# Mutating a nanobody against a bacterial putative zinc ribbon domain-containing protein

Target sequence: MDFCQSCGMPLENPGDHGTGSDGGIDNDYWCHCLVAGRFTEPDITMEEMIDKVVGYMENHADIPKGQARPMLVTFMPTLKRWKGEGYFPPTLKHKN

Starting nanobody (VHH) sequence: EVQLVESGGGLVQAGGSLRLSCVASGITYKLILAAWYRQPPGNERDWVATILGDVPSYADSVKGRFTVSRDNAKNTLYLQMNSLEPEDTATYYCWDPVRQIWGQGTLVTVSS

Structure prediction before any mutation:
């Protein structure tokens, strides 16, 4: 994927990618979101992730205050982690 | 190195339309998060629109008249401007907030 399916971070270089349970490069997630097949924040909700990325967009990406949240409310549910395709992240099942 | 180059500006009569392009060169990524800004003569740079993936957001002054879009295959950001007004006269810039890179701008002049 061109961007992290958890937080939306662009994935430009192989080093930007997270790793699967076998240590291989994961195609869908950022290196700070997926390590060894596990989400670094396994219990974060989609709403909490939206809050974090709103902060980034307003403070570091120069997006006018109040404009980021409506965009992210629409964008975030399209990512694999937060829609039906992401019910079971690549290797994370807590009961395993 | 990433460079952003705007084009498509020019002189147009009020009520007319223009389509601006912003091409990202020297990159291996797509413009996932990108924005259009404009600077009217003698004024500060104003936010026009932002796109994240395929999700746009617009300044109130341009809603319903302007449409931002992307062509991922061409690494190109577009701004379709319809029903142009003299108040839309400005230099238009594309902005990559992740890399903090501005384009050089393209001038749009709307005559009455």
């Amino acid at each position: 994927m061109d961007f992290c399916q958890s937080c939306g971070m662009p994935l430009e270089n192989p080093g930007d990618h997270g790793t699967g349970s076998d240590g291989g490069i994961d195609n869908d997630y950022w290196c700070h979101c997926l390590v060894a097949g596990r989400f670094t924040e396994p219990d974060i909700t989609m709403e909490e992730m939206i809050d974090k990325v709103v902060g980034y967009m307003e403070n570091h990406a120069d997006i006018p205050k109040g404009q980021a949240r409506p965009m992210l409310v629409t964008f975030m549910p399209t990512l694999k982690r937060w829609k039906g395709e992401g019910y079971f992240p690549p290797t994370l099942k807590h009961k395993n | 190195e990433v460079q952003l180059v705007e084009s498509g500006g020019g002189l147009v009569q009020a009520g007319g339309s223009l389509r601006l392009s912003c091409v990202a060169s020297g990159i291996t990524y797509k413009l996932i998060l990108a924005a259009w800004y404009r600077q009217p003569p003698g004024n500060e740079r104003d936010w026009v629109a932002t796109i994240l993936g395929d999700v746009p957001s617009y300044a109130d002054s341009v809603k319903g008249r302007f449409t931002v879009s992307r062509d991922n295959a061409k690494n190109t950001l577009y701004l379709q401007m319809n029903s142009l007004e003299p108040e839309d006269t400005a230099t238009y810039y594309c902005w990559d907030p992740v890399r903090q890179i501005w384009g050089q701008g393209t001038l749009v002049t709307v005559s009455s």

The site combined target helices, bearing Tyr56, Met57, His60, Ala61, Met71 and Phe75, with loops bearing hydrophobic Phe3, Met9 and Pro10 and acidic Asp2 and Glu12. The nanobody's CDR2 lay against Met71 and Phe75, CDR1 reached Asp2, Phe3 and Met57, and CDR3 ran from Pro10 and Glu12 to His60 and Ala61.

All structures and outcomes described here were computed predictions, not experimental results. Numbering is sequential along each chain. Each step mutated the template, meaning the best nanobody so far.

## Tyr29Leu + Leu52Tyr + Tyr58Ser + Arg99Pro

Following these mutations, the nanobody was predicted to bind far more weakly. In the template, Tyr29 and Arg99 met target Glu12, the latter through a salt bridge, while Leu52 rested on target Phe75. Proline removed that positive charge and tyrosine enlarged position 52, but the variant could not be placed reliably, leaving the cause open.

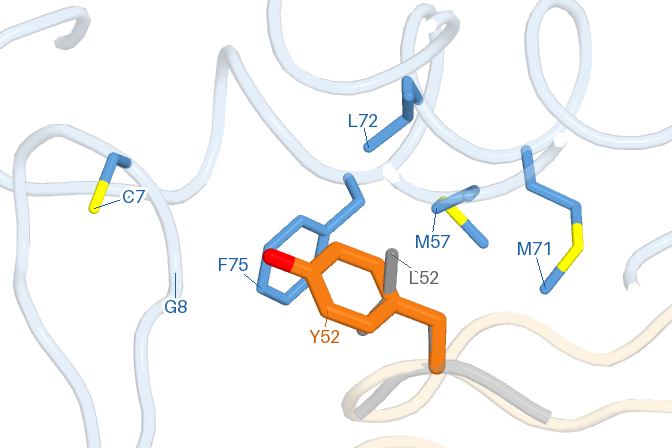
Leu52Tyr is overlaid on the template's pose near target Met57, Met71 and Phe75, with the old side chain gray, the new one orange and target residues blue. These views use one predicted model apiece and draw its polar contacts as dashes; the text follows the consensus of the predictions, so the two can differ.

## Thr28Lys + Ile51Met + Gly53Asp + Arg99Asn

The computed verdict on this variant was strongly detrimental, and no dependable binding orientation emerged. Template residues 28, 51 and 53 had only grazed the target. An acid beside target Phe75 may have been costly, as may removing the charge that paired with target Glu12.

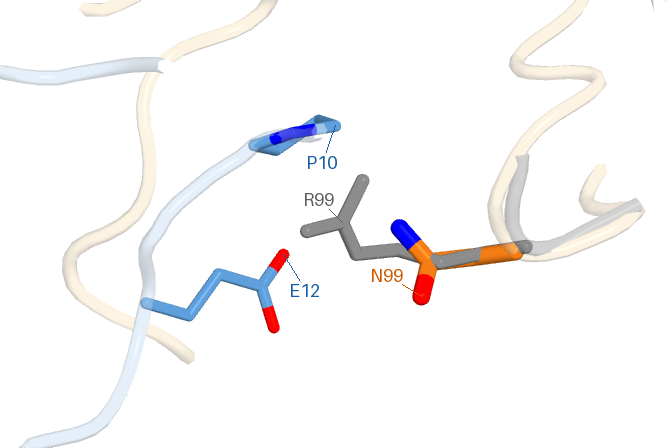
Arg99Asn is overlaid on the template's pose beside target Pro10 and Glu12.

## Gly53Val + Val98Phe

Engineered into the template, this pair tightened predicted binding. In CDR2, Val53 packed against target Phe3 and Phe75, where glycine had made little contact. In CDR3, Phe98 kept the contact with target Pro10 and added Met9. Both plausibly buried more hydrophobic surface, and both were carried forward.

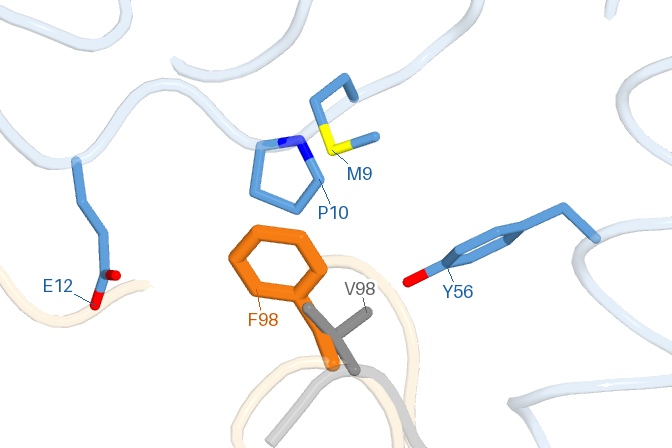
Val98Phe is shown with target Met9, Pro10, Glu12 and Tyr56.

## Thr28Tyr + Ile32Tyr

These CDR1 mutations were expected to weaken the complex. Tyr28 remained peripheral, and Tyr32 met target Phe3 and Pro10 just as isoleucine had. Nanobody Leu52 even gained target Leu72, so the contacts did not explain the decline. The template was kept.

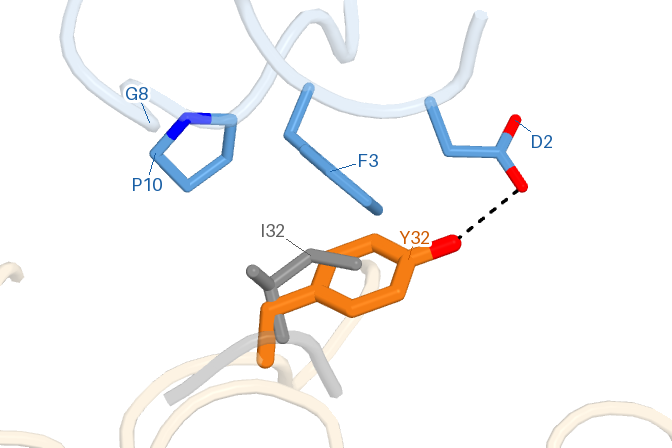
Ile32Tyr is shown with target Asp2, Phe3, Gly8 and Pro10.

## Tyr29Lys + Pro56Thr + Pro97Ala + Gln100Lys

With these mutations, the nanobody was predicted to bind more strongly. Lys29 formed a salt bridge with target Asp2 and lay against Glu12, a sensible match for that acidic patch. Lys100 packed against target His60 and hydrogen-bonded to its backbone, where glutamine had only brushed it. Thr56 stayed marginal, and Ala97 retained proline's contact with target Ala61. The lysines offered the likeliest explanation, though neither was tested alone. All four entered the template.

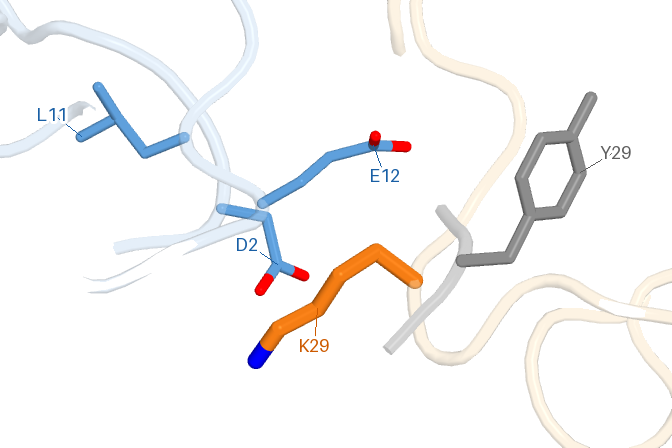
Tyr29Lys is shown with target Asp2, Leu11 and Glu12.

## Lys29Arg + Trp95Ser + Arg99Glu + Lys100Tyr

The prediction judged this combination detrimental. Arg29 paired with target Glu12 instead of Asp2, Ser95 lost tryptophan's hydrogen bond to the backbone of target Ala61, and Tyr100 still engaged target His60. Glu99 put a negative charge near target Glu12, suggesting repulsion where there had been attraction. None was retained.

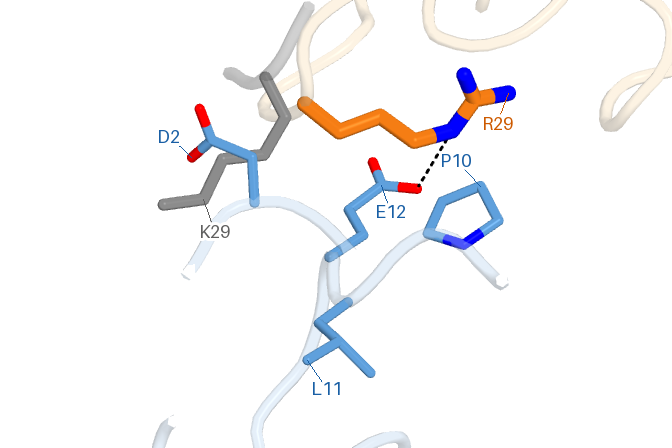
Lys29Arg is shown with target Asp2, Pro10 and Glu12.

## Leu33Gly + Thr50Phe + Leu52Met + Val53Leu

Built into the template, these mutations greatly loosened modelled binding and left the orientation uncertain. All four original residues had met hydrophobic target side chains: Leu33 at Met57, Thr50 at Ile63 and Met71, and Leu52 and Val53 at Phe75. Removing one side chain while reshaping three others probably spoiled the fit.

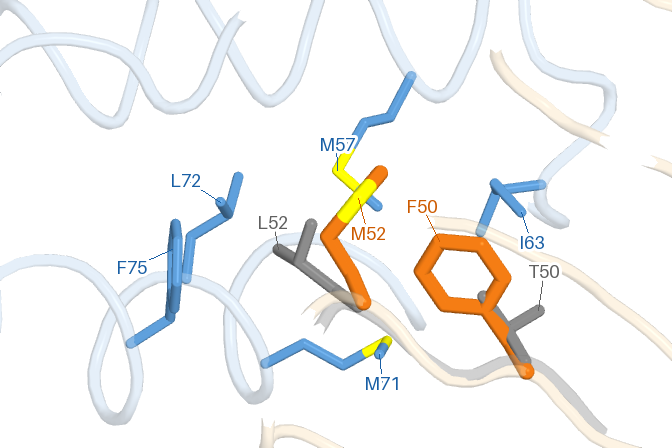
Leu52Met and Thr50Phe are overlaid on the template's pose near target Met57, Ile63, Met71 and Phe75.

## Ile51Tyr + Val55Ile + Ser57Pro + Phe98Arg

This set was expected to weaken the complex severely, and it gave no trustworthy structure. Proline could not supply Ser57's hydrogen bond to target Gln67, and Arg98 brought charge to a position facing target Met9 and Pro10. Either might have contributed, as might the added bulk near target Met71.

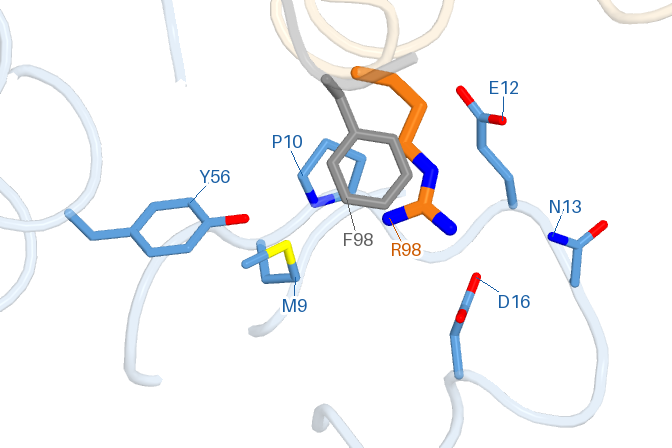
Phe98Arg is shown with target Met9, Pro10, Glu12 and Tyr56.

## Lys30Pro + Ser57Gly + Ala97Gly + Phe98Asp

After these mutations, predicted binding was far weaker. They replaced side chains that had engaged target Asp2, Gln67, Ala61 and the Met9–Pro10 pair, respectively. A proline and two glycines may also have altered the nanobody's loops, but without a reliable complex no single cause could be assigned.

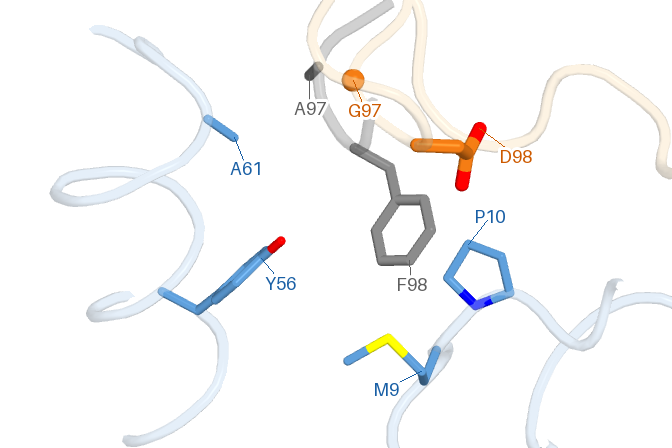
Phe98Asp and Ala97Gly are overlaid on the template's pose near target Met9, Pro10, Tyr56 and Ala61.

## Leu33Tyr + Thr50Met + Leu52Val + Lys100Ser

The computed effect of this variant was strongly detrimental. Tyr33 added contacts with target Gly8 and Pro10, Met50 with Met57, and Val52 with Met71, while Ser100 kept only the hydrogen bond to the His60 backbone. Elsewhere, nanobody Lys29 lost its salt bridge to target Asp2, and Ala97 its packing against target Ala61. The larger side chains may have gained local contacts at the expense of the overall fit.

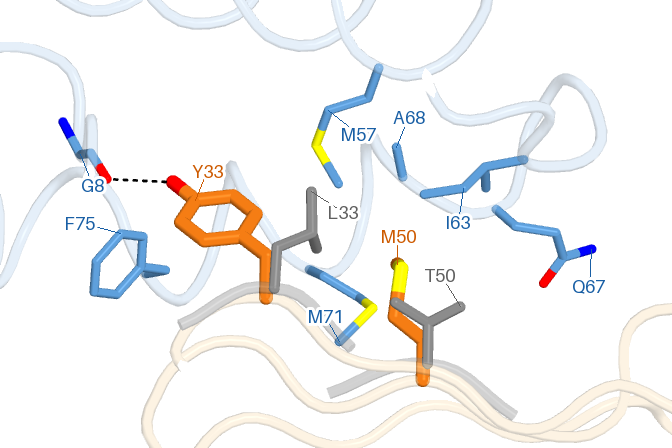
Leu33Tyr and Thr50Met are shown with target Gly8, Met57, Ile63 and Met71.

## Ile32Val + Leu52Thr + Phe98Asp + Lys100Arg

Introduced together, these mutations loosened predicted binding. The nanobody sat differently: Val32 met target Asp2 and Phe3, Asp98 moved to Phe3, and Arg100 left His60 for a salt bridge with Glu12. Thr52 stayed on target Phe75. The rearrangement obscured what each mutation would have done in the original orientation.

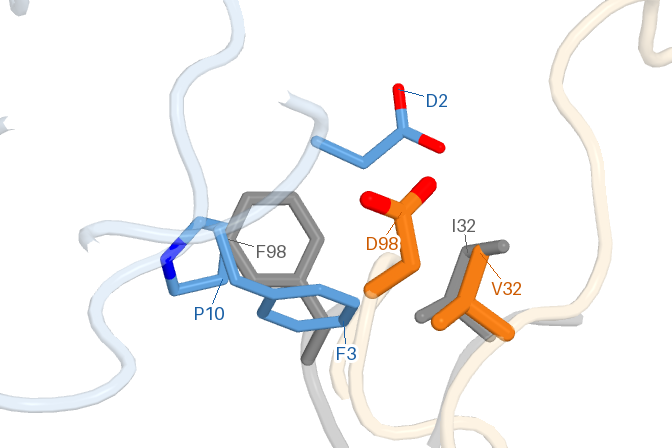
Phe98Asp and Ile32Val are shown near target Asp2, Phe3 and Pro10, with the template overlaid on the new pose.

## Lys29Tyr + Ile32Val + Leu52Tyr + Val53Gly

Following this step, the nanobody was predicted to bind much more weakly. The reversions at 29 and 53 gave up the salt bridge to target Asp2 and close packing against Phe3 and Phe75. Val32 kept isoleucine's partners. Tyr52 reached target Gly8, Met57 and Leu72, but the nanobody shifted and its Thr50 lost target Ile63. The new contacts apparently did not compensate.

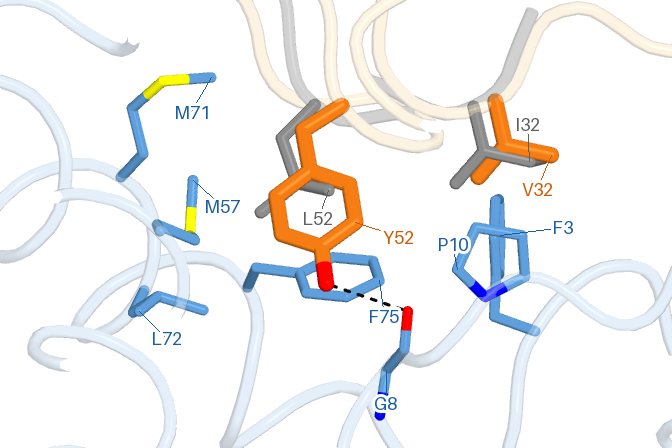
Leu52Tyr and Ile32Val are shown with target Phe3, Gly8, Pro10, Met57 and Phe75.

## Lys29Tyr + Val53Gly + Phe98Asp + Lys100Arg

The modelled verdict here was strongly detrimental, with no credible placement on the target. Template residues contacting target Asp2, Phe75, Met9 and His60 had all changed at once. The two reversions, shared with the preceding step, were plausible but unproven contributors.

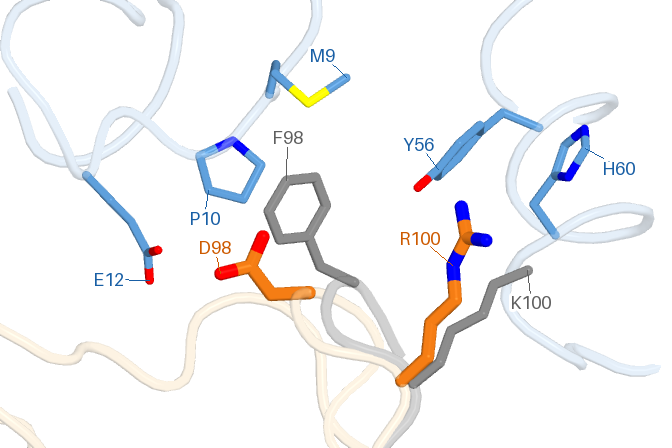
Phe98Asp and Lys100Arg are overlaid on the template's pose near target Pro10, Glu12, Tyr56 and His60.

## Lys29Arg + Ile51Trp

Placed in the template, this pair loosened computed binding. Arg29 made no lasting contact, whereas lysine had engaged target Asp2 and Glu12, and Trp51 merely skimmed target Met71. Both Arg29 variants thus lacked the Asp2 salt bridge, suggesting that positive charge alone did not secure it.

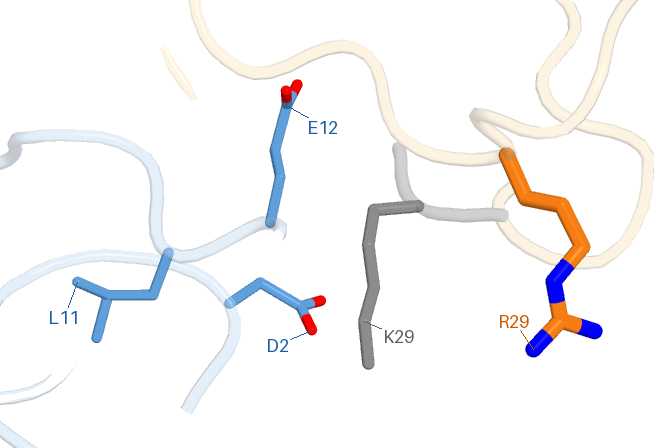
Lys29Arg is shown with target Asp2, Leu11 and Glu12.

## Val53Pro + Val55Ile + Ala97Tyr + Phe98Asp

These mutations were expected to weaken the complex greatly, and its geometry was unresolved. Tyrosine may have been too large where Ala97 had met target Ala61, and replacing both CDR2 valines could have disturbed packing around target Phe75. The template stayed unchanged.

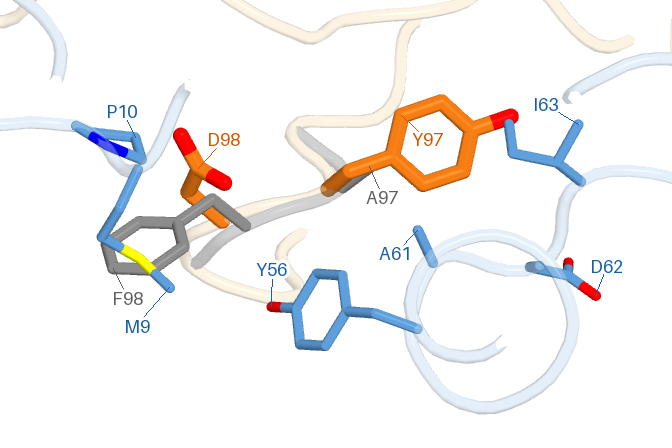
Phe98Asp and Ala97Tyr are overlaid on the template's pose near target Pro10, Tyr56, Ala61 and Asp62.

## Lys30Gly + Ile32Val + Trp95Leu + Phe98Asp

Following these mutations, the nanobody was predicted to bind far more strongly, and all four were kept. Asp98 stayed against target Pro10, hydrogen-bonded to Tyr56 and used its own backbone to bond with His60. Val32 added target Met1 to Phe3 and Pro10. Nanobody Ile27 now packed against target Glu12, and Thr28 hydrogen-bonded to it through both backbone and side chain.

Meanwhile, Gly30 gave up the salt bridge to target Asp2, Leu95 lost the hydrogen bond to target Ala61, and Arg99 no longer paired with target Glu12. Glycine may have let CDR1 settle closer, though no mutation was isolated. Asp98 and Val32 had both appeared in poorer variants, so any benefit from them probably depended on the accompanying residues.

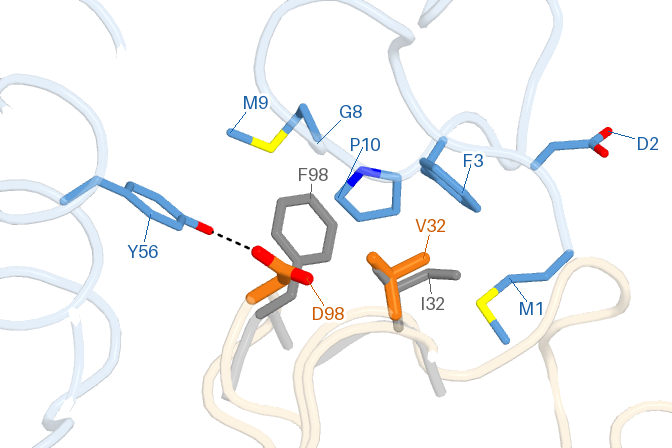
Ile32Val and Phe98Asp are shown with target Met1, Phe3, Pro10 and Tyr56.

## The resulting design and the target's preferences

The best design carried Tyr29Lys + Lys30Gly + Ile32Val + Gly53Val + Pro56Thr + Trp95Leu + Pro97Ala + Val98Asp + Gln100Lys. Its interface was modelled with confidence, and its predicted binding far exceeded that of the start.

Final sequence: EVQLVESGGGLVQAGGSLRLSCVASGITKGLVLAAWYRQPPGNERDWVATILVDVTSYADSVKGRFTVSRDNAKNTLYLQMNSLEPEDTATYYCLDADRKIWGQGTLVTVSS

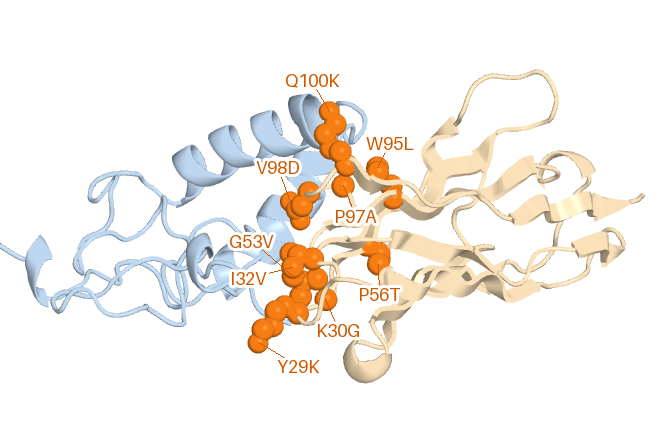
The final complex shows the target in pale blue and the nanobody in pale orange, with side chains that differ from the start as orange spheres.

The predictions favored moderately sized nanobody side chains, Val32, Leu33, Thr50, Leu52, Val53 and Val55, over the target's hydrophobic Phe3, Met57, Ile63, Met71 and Phe75. Nanobody Tyr37, Trp47 and Ser57 supported them along target Asp62 to Gln67.

Around that core, the predictions favored well-placed polar groups: Lys29 at target Asp2, Thr28 at Glu12, Lys100 at His60 and, with its accompanying mutations, Asp98 at Tyr56. A small Ala97 suited target Ala61. They disfavored combinations that put aromatic rings at nanobody positions 32, 33, 50, 51, 52 or 97, or that replaced Lys29, Val53, Ser57 or Arg99, although each such change was tested only alongside others.